The target was the RNase III domain of ribonuclease 3 from Brucella abortus, an enzyme that cleaves double-stranded RNA. The site was a largely helical surface with both hydrophobic and charged side chains.

Target sequence: ASILEERTGHRFLNLKRLERALTHSSVQAPARANYERLEFLGDRVLGLTVAEMLFEAFPEASEGELSVRLNALVNAETCAAIADEIGLADLIHTGSDIKSLNDKRLLNVRADVVEALIATIYLDGG

The binder was a nanobody (VHH) with this starting sequence: EVQLVESGGGLVQPGGSLRLSCAASGFLLSPGVLYWVRQAPGKGLEWVSEIADNGGYIKYPDSVKGRFTISRDNAKNTLYLQMNSLRPEDTAVYYCAKLTISFRLGFSFYRGQGTLVTVSS

Backbone model:
Amino acid sequence: ASILEERTGHRFLNLKRLERALTHSSVQAPARANYERLEFLGDRVLGLTVAEMLFEAFPEASEGELSVRLNALVNAETCAAIADEIGLADLIHTGSDIKSLNDKRLLNVRADVVEALIATIYLDGG
Amino acid sequence: EVQLVESGGGLVQPGGSLRLSCAASGFLLSPGVLYWVRQAPGKGLEWVSEIADNGGYIKYPDSVKGRFTISRDNAKNTLYLQMNSLRPEDTAVYYCAKLTISFRLGFSFYRGQGTLVTVSS
């Protein structure tokens, strides 16, 4: 947790939720014990946040221009890049076989965990 | 390692043409919001082209519209800028950039080291 707090700049208030955000579905556990529900929420939080950023940063842009930029920015590749920024791969809890997957499958896992972390931060207040 | 490497700059006479390339390694250019920006000596950064990959959205400022063309080859993971009818005021270091979101939910750019374009007699 302290390593992740340093890398993200956020002090996590609910450590069980943080552990859930870092837990891949390949770990044998109930669905509420891994990151999938948090990912669902985090996807929406990310989309709203980026839309607000675009709205403020490009006040002369049309709705169509904002939508094009939003779609180009909110995707698995961007989330994976965020995961790499904070060194996330070493912190994700996976089942025994996930580590053998190719780079594309691991990219999706990293992207999903980033969205789950965003949900965790949102639920902490922000 | 994530890198953007610009190339294709050089010395060209007014009215001439150059084609700049930007090769990405360690990440995909598409999807994304991509730019060419330039910095003339003693000046700040100026954007000169934008391309977004979800439908071919492309935008230029009036200063280069009609002279510069941005394009992308996804198979080669490479962004291009075709510059025609070059003028001395186009002299600058040209950078390609990809707009991204930092974890702290701010805009940031991946950007290369730049390639120098000099337009002079």

All structures and binding effects here came from computation, and none was measured. Residues are numbered sequentially along each chain, without an antibody scheme.

In the starting design, the binder's CDR3 laid L99, I101, F103, L105 and F107 across the site's hydrophobic residues. In CDR1, P31 rested on target N75 and E77, and V33 on target R69 and L73. In CDR2, E50 and K59 formed salt bridges with target R69 and E65, respectively, and Y57 hydrogen-bonded to that same glutamate. Each mutant was compared with its parent, the best design up to that point.

The I101M, R104A, G106M mutant was predicted to perform worse against the target than the parent. In the parent's CDR3, I101 sat against target V50, L73 and T78, whereas R104 only grazed target T8 and G9, and G106 target M53. The mutant could not be placed reliably, leaving its contacts unknown. A flexible methionine may have fitted less well than the branched isoleucine, but no mutation could be blamed individually.

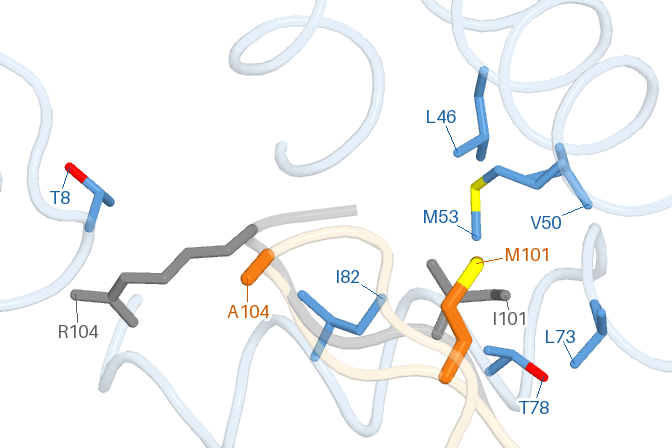
I101M and R104A are shown with target residues including T8, V50, L73 and T78, with old side chains gray, new ones orange and target residues blue. Here and below, any dashes link polar atoms that lie close in one sampled model; some don't hold up in repeat predictions, and the text doesn't count them.

With N54G and F107L in place, the binder appeared to match the parent's predicted binding. Position 54 in CDR2 made no lasting contact as either residue. In CDR3, F107 had covered target M53, L54 and A57, and the smaller leucine no longer reached A57. Binder Y57 lost its hold on target E65, while binder L99 gained target F58 and R104 bonded to the backbone of target R7, so gains may have offset losses.

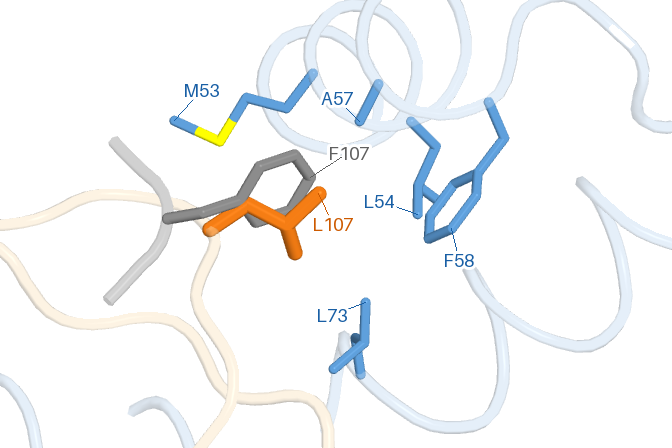
F107L is shown with target M53, L54, A57, F58 and L73.

Swapping in S102N and F107L was expected to leave an equally good binder. S102, in CDR3, had only skimmed target I82 and E85, so another small polar residue there plausibly mattered little. The mutant's pose was too uncertain to check that reading.

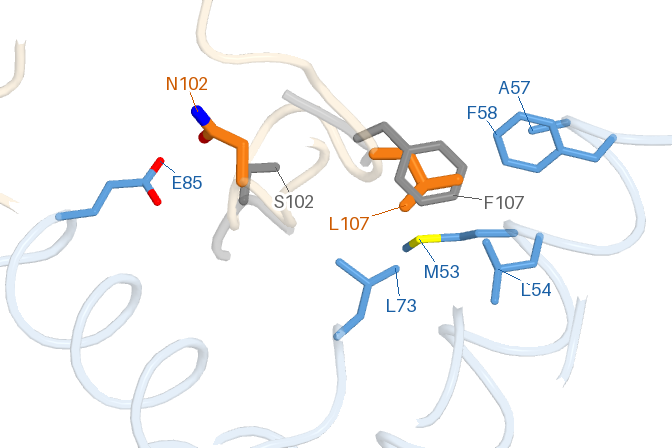
F107L and S102N are shown with target residues including M53, L54, A57 and E85.

The mutant carrying F107L alone performed on par with the parent in the predictions. Leucine again kept target M53 and L54 and gave up A57. Binder V33 left target L73 and Y57 left target E65, but K98 gained a salt bridge to target E77 and L99 reached target F58. A smaller hydrophobic residue seemed sufficient in this background, and the starting design remained the parent.

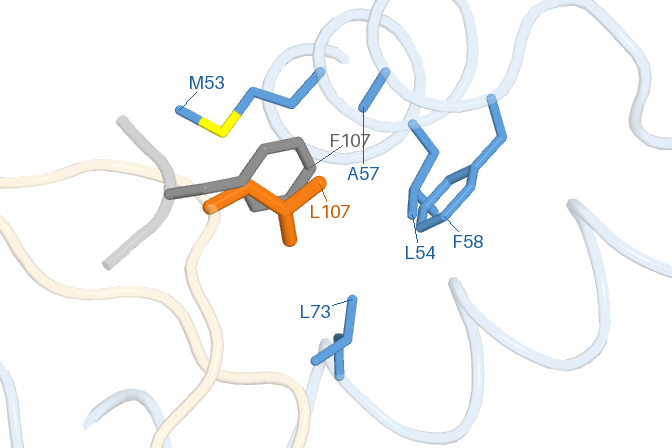
F107L is shown beside target M53, L54, A57, F58 and L73.

With V33I in place, the binder was predicted to outbind the parent by a wide margin. This CDR1 position lay against target R69 and L73 both before and after. The extra carbon probably filled the space between the leucine and the aliphatic stem of the arginine more snugly. Nearby, binder G32 gained a backbone-to-backbone hydrogen bond with target A72, and P31 shifted from target N75 to T78. In CDR3, L105 reached target I118, though L99 left target L73 and F103 lost its backbone bond to target E85. This mutant became the parent.

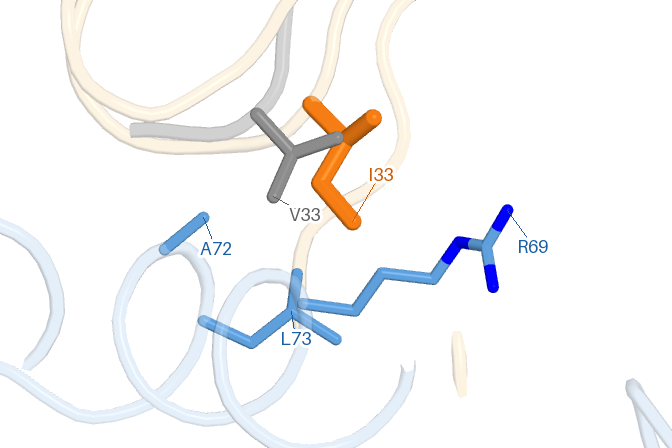
V33I is shown with target R69, A72 and L73.

Introducing P31Y, D53S and G106T gave a slightly stronger binder, as modelled. In CDR1, tyrosine kept the proline's contacts with target E77 and T78 and extended along the helix to A81. S53 in CDR2 only brushed target A72, and T106 in CDR3 target M53, much as their predecessors had. Binder N54 settled onto target A72, while L105 lost target I118. The broader ring was a plausible source of the gain, although it was not tested alone. All three mutations were carried forward.

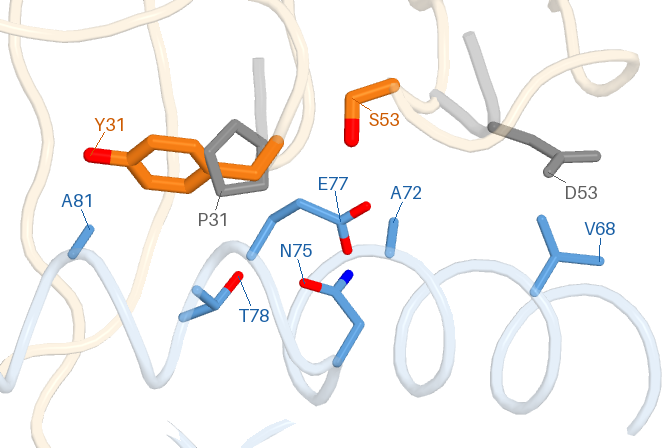
P31Y and D53S are shown with target residues including V68, A72, E77, T78 and A81.

Against the target, the L28T, G55S mutant was computed to perform slightly better than the parent. Neither position had held a stable contact. Afterward, T28 in CDR1 lightly touched target E77, and S55 in CDR2 target V68. The clearer changes were in their neighbors, as binder S30 gained a hydrogen bond to target E77 and Y57 to target E65. The small polar residues may therefore have helped indirectly, by positioning the loops. Both were kept in the new parent.

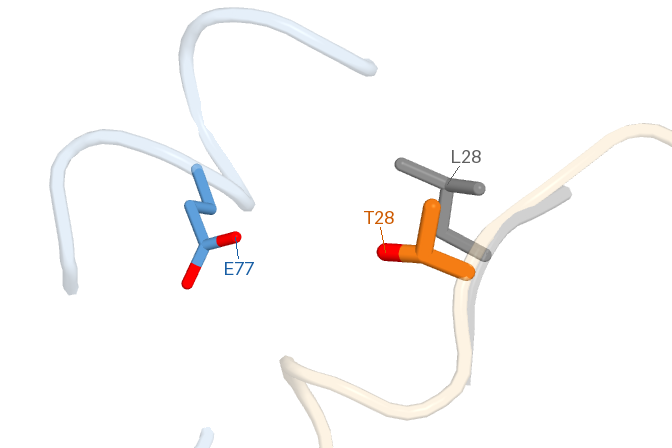
L28T is shown with target E77.

With F107L placed in this background, the binder was predicted to underperform the parent. Leucine now held only target M53, where phenylalanine had also spanned L54 and A57. Binder F103 lost target L117, and the hydrogen bonds from S30 to target E77 and from Y57 to target R69 disappeared. The same mutation had been neutral in the starting design, which suggested that the revised interface was less able to adjust around a smaller side chain.

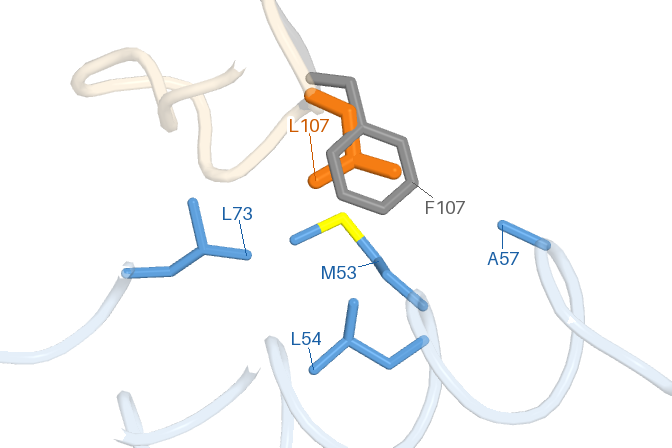
F107L is shown with target M53, L54, A57 and L73.

Swapping in N54W and F107K was expected to leave a far weaker binder. Tryptophan preserved the asparagine's hydrogen bond to the backbone of target N71 and its packing against target N71 and A72. Lysine retained only target M53 and brought a charge to a nonpolar patch. Binder Y57 also lost its hydrogen bonds to target E65 and R69. The lysine was the likelier liability, but added bulk in CDR2 could have contributed.

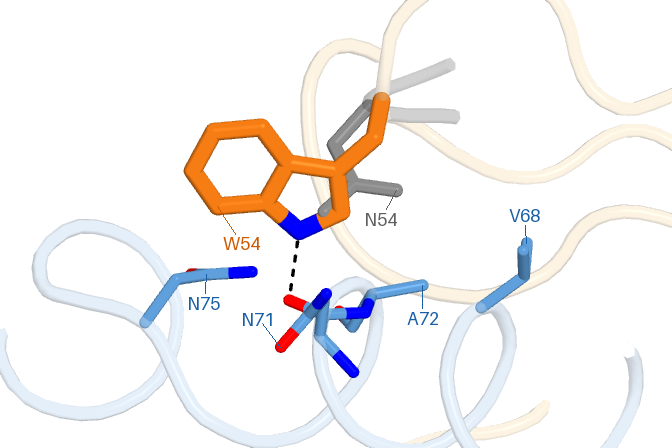
N54W is shown with target V68, N71, A72 and N75.

The A52Y mutant performed worse than the parent in the predictions. Alanine at this CDR2 position had scarcely reached target V68 and A72, whereas tyrosine pressed against target V68 and R69. Binder Y57, however, lost its hydrogen bonds to target E65 and R69. The new ring probably crowded Y57, costing more than its own packing returned.

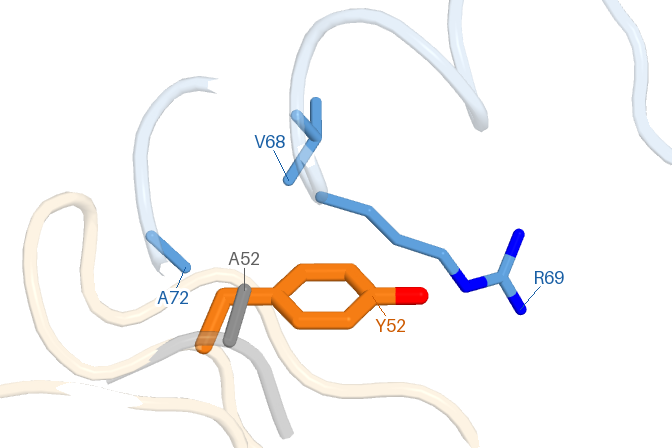
A52Y is shown with target V68, R69 and A72.

With I33D in place, the binder fell short of the parent's modelled binding. The isoleucine's packing against target R69 and L73 dwindled to glancing contact. The rest of CDR1 loosened too, with Y31 leaving target T78 and A81 and S30 losing its bond to target E77. Aspartate formed no salt bridge with the nearby arginine, consistent with a position that needed nonpolar bulk more than an opposite charge.

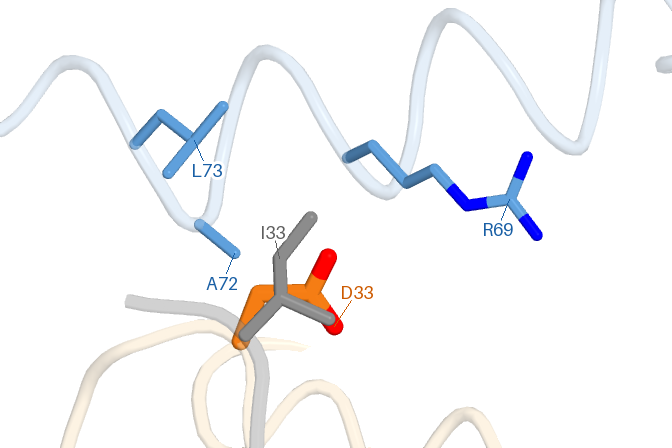
I33D is shown with target R69, A72 and L73.

Introducing F103Y was predicted to weaken binding. This CDR3 phenylalanine had nestled among target T8, I82, I86, L117 and I121, and tyrosine kept only T8 and I86. Binder I101 also moved from target T78 and I82 to L73. The mostly hydrophobic pocket probably had neither room nor a polar partner for the added hydroxyl.

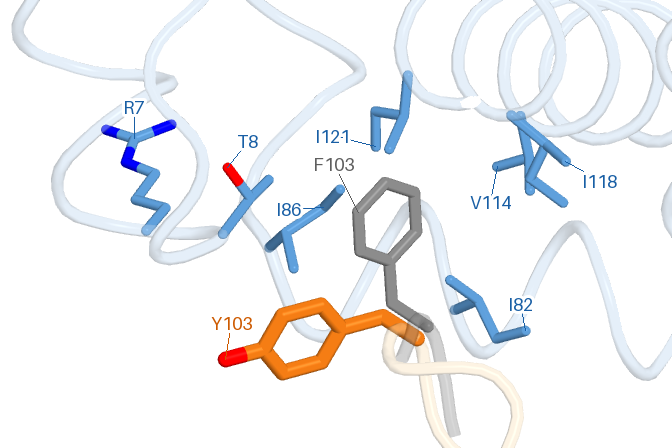
F103Y is shown with target residues including T8, I82, I86 and I121.

Against the target, the E50W, F103D, R104L mutant was computed to perform far worse than the parent. It removed the acid that paired with target R69, replaced the pocket-filling ring with a charge, and changed the residue that bonded to the backbone of target T8. No dependable pose emerged. Disrupting polar and hydrophobic anchors together could account for so large a loss, though their shares could not be separated.

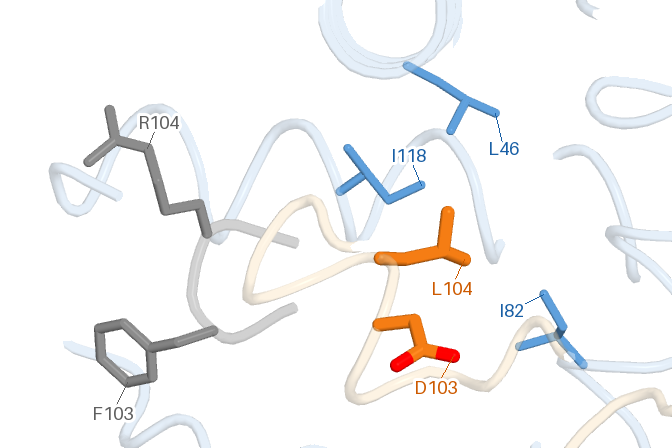
F103D and R104L are shown with target L46, I82 and I118, with the old binder laid onto the new pose.

With N54G, S102N and F107L in place, the binder was expected to underperform the parent. Unlike in the starting design, binder N54 now engaged target N71 and A72, and glycine forfeited those contacts. N102 stayed at the fringe of target I82 and E85, and L107 held only target M53. Since F107L alone had already hurt this parent, the cost of the other mutations remained unclear.

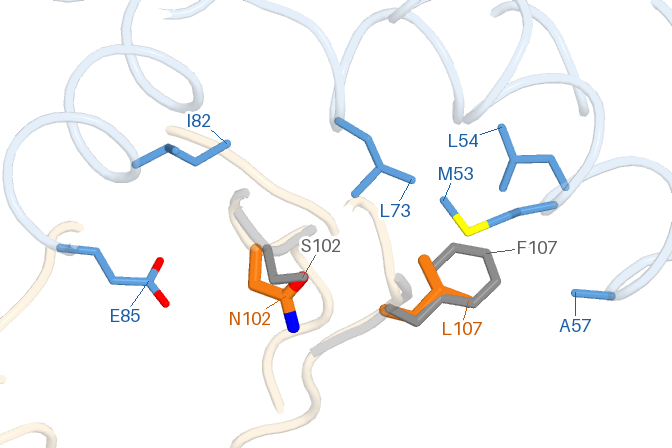
F107L and S102N are shown with target residues including M53, L54, A57, I82 and E85.

Swapping in T100L left a weaker binder in the predictions. At this CDR3 position, both residues made only marginal contact with target L73 and T78, so the extra hydrophobic surface bought no packing. Binder I101 lost target T78, and Y57 lost its bond to target R69. The loop may have shifted, but the contacts of position 100 itself did not explain the result.

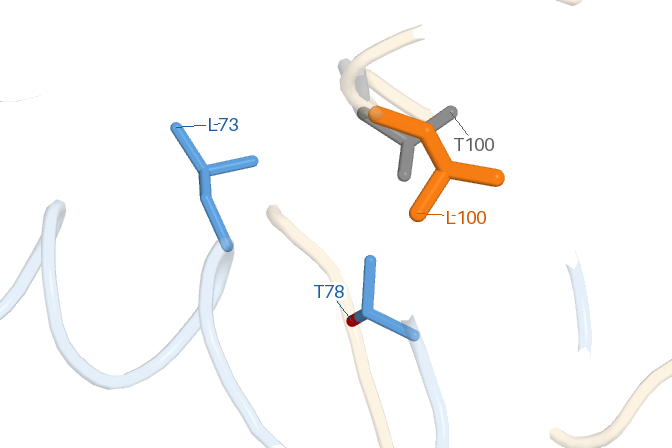
T100L is shown with target L73 and T78.

The F107L, F109Y mutant was predicted to bind less well than the parent. Position 109 in CDR3 had no persistent contact with either ring, while L107 was again confined to target M53. Binder L99 gained target F58, but F103 lost target L117 and R104 its bond to target T8. F107L was probably enough to explain the decline.

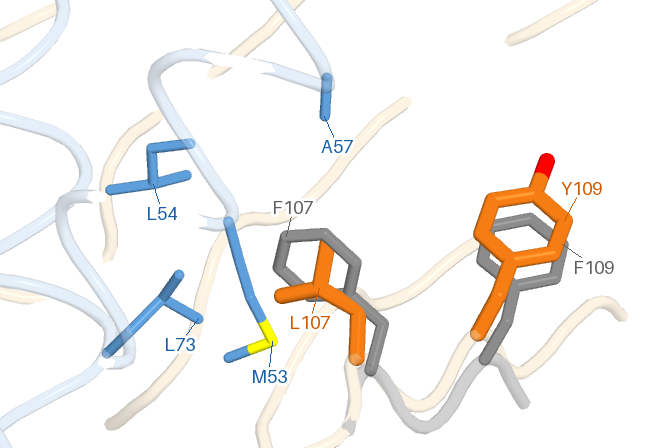
F107L and F109Y are shown with target M53, L54, A57 and L73.

With N54G, L105I and F107L in place, the binder trailed the parent in computed binding. In CDR3, I105 kept the leucine's contacts with target T49 and I118 and added L46. However, G54 gave up target N71 and A72, and L107 gave up target L54 and A57. Any benefit from the isoleucine was apparently too small to cover those losses.

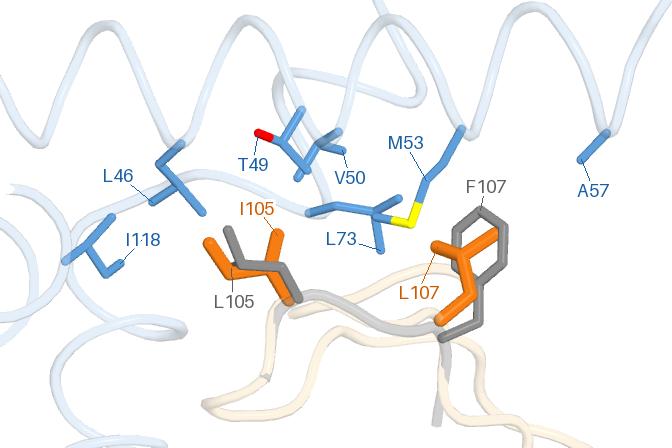
L105I and F107L are shown with target residues including L46, T49, M53, A57 and I118.

The best design overall combined V33I with P31Y, D53S, G106T, L28T and G55S. It was predicted to bind far better than the starting design, and its interface was modelled with moderate confidence.

Final sequence: EVQLVESGGGLVQPGGSLRLSCAASGFTLSYGILYWVRQAPGKGLEWVSEIASNSGYIKYPDSVKGRFTISRDNAKNTLYLQMNSLRPEDTAVYYCAKLTISFRLTFSFYRGQGTLVTVSS

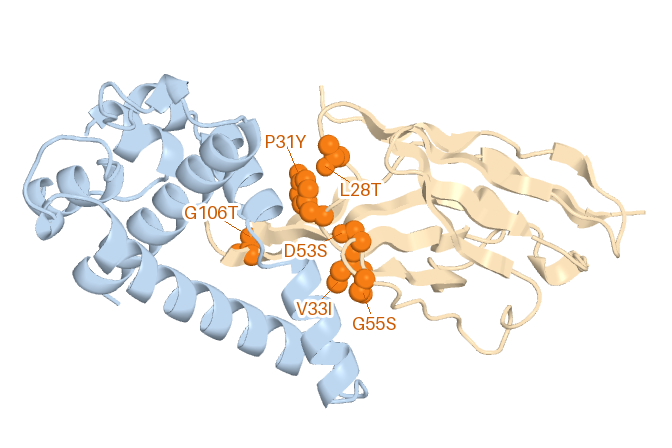
The whole final complex is shown with the target pale blue, the binder pale orange and the side chains that differ from the start as orange spheres.

Taken together, the predictions favored a hydrophobic CDR3, with I101 on target V50, T78 and I82, L105 on target T49 and I118, and phenylalanine at both 103 and 107. Binder F103 filled the pocket around target I82, I86, L117 and I121, where even a hydroxyl was unwelcome. Binder F107 spanned target M53, L54 and A57, and leucine sufficed there only in the starting background.

In CDR1, the clearest preference was for isoleucine at 33, against target R69 and L73, over either valine or aspartate. Beside it, G32 bonded to the backbone of target A72 and S30 to target E77, while the support for tyrosine at 31 came only from a combined mutant. The favored CDR2 was more polar, with E50 opposite target R69, K59 opposite target E65, Y57 bonded to both target residues, and N54 on the backbone of target N71. The predictions argued against bulky replacements at binder positions 52 and 100, against charge at 33 and probably at 103 and 107, and against assuming that a mutation tolerated in one parent would be tolerated in another.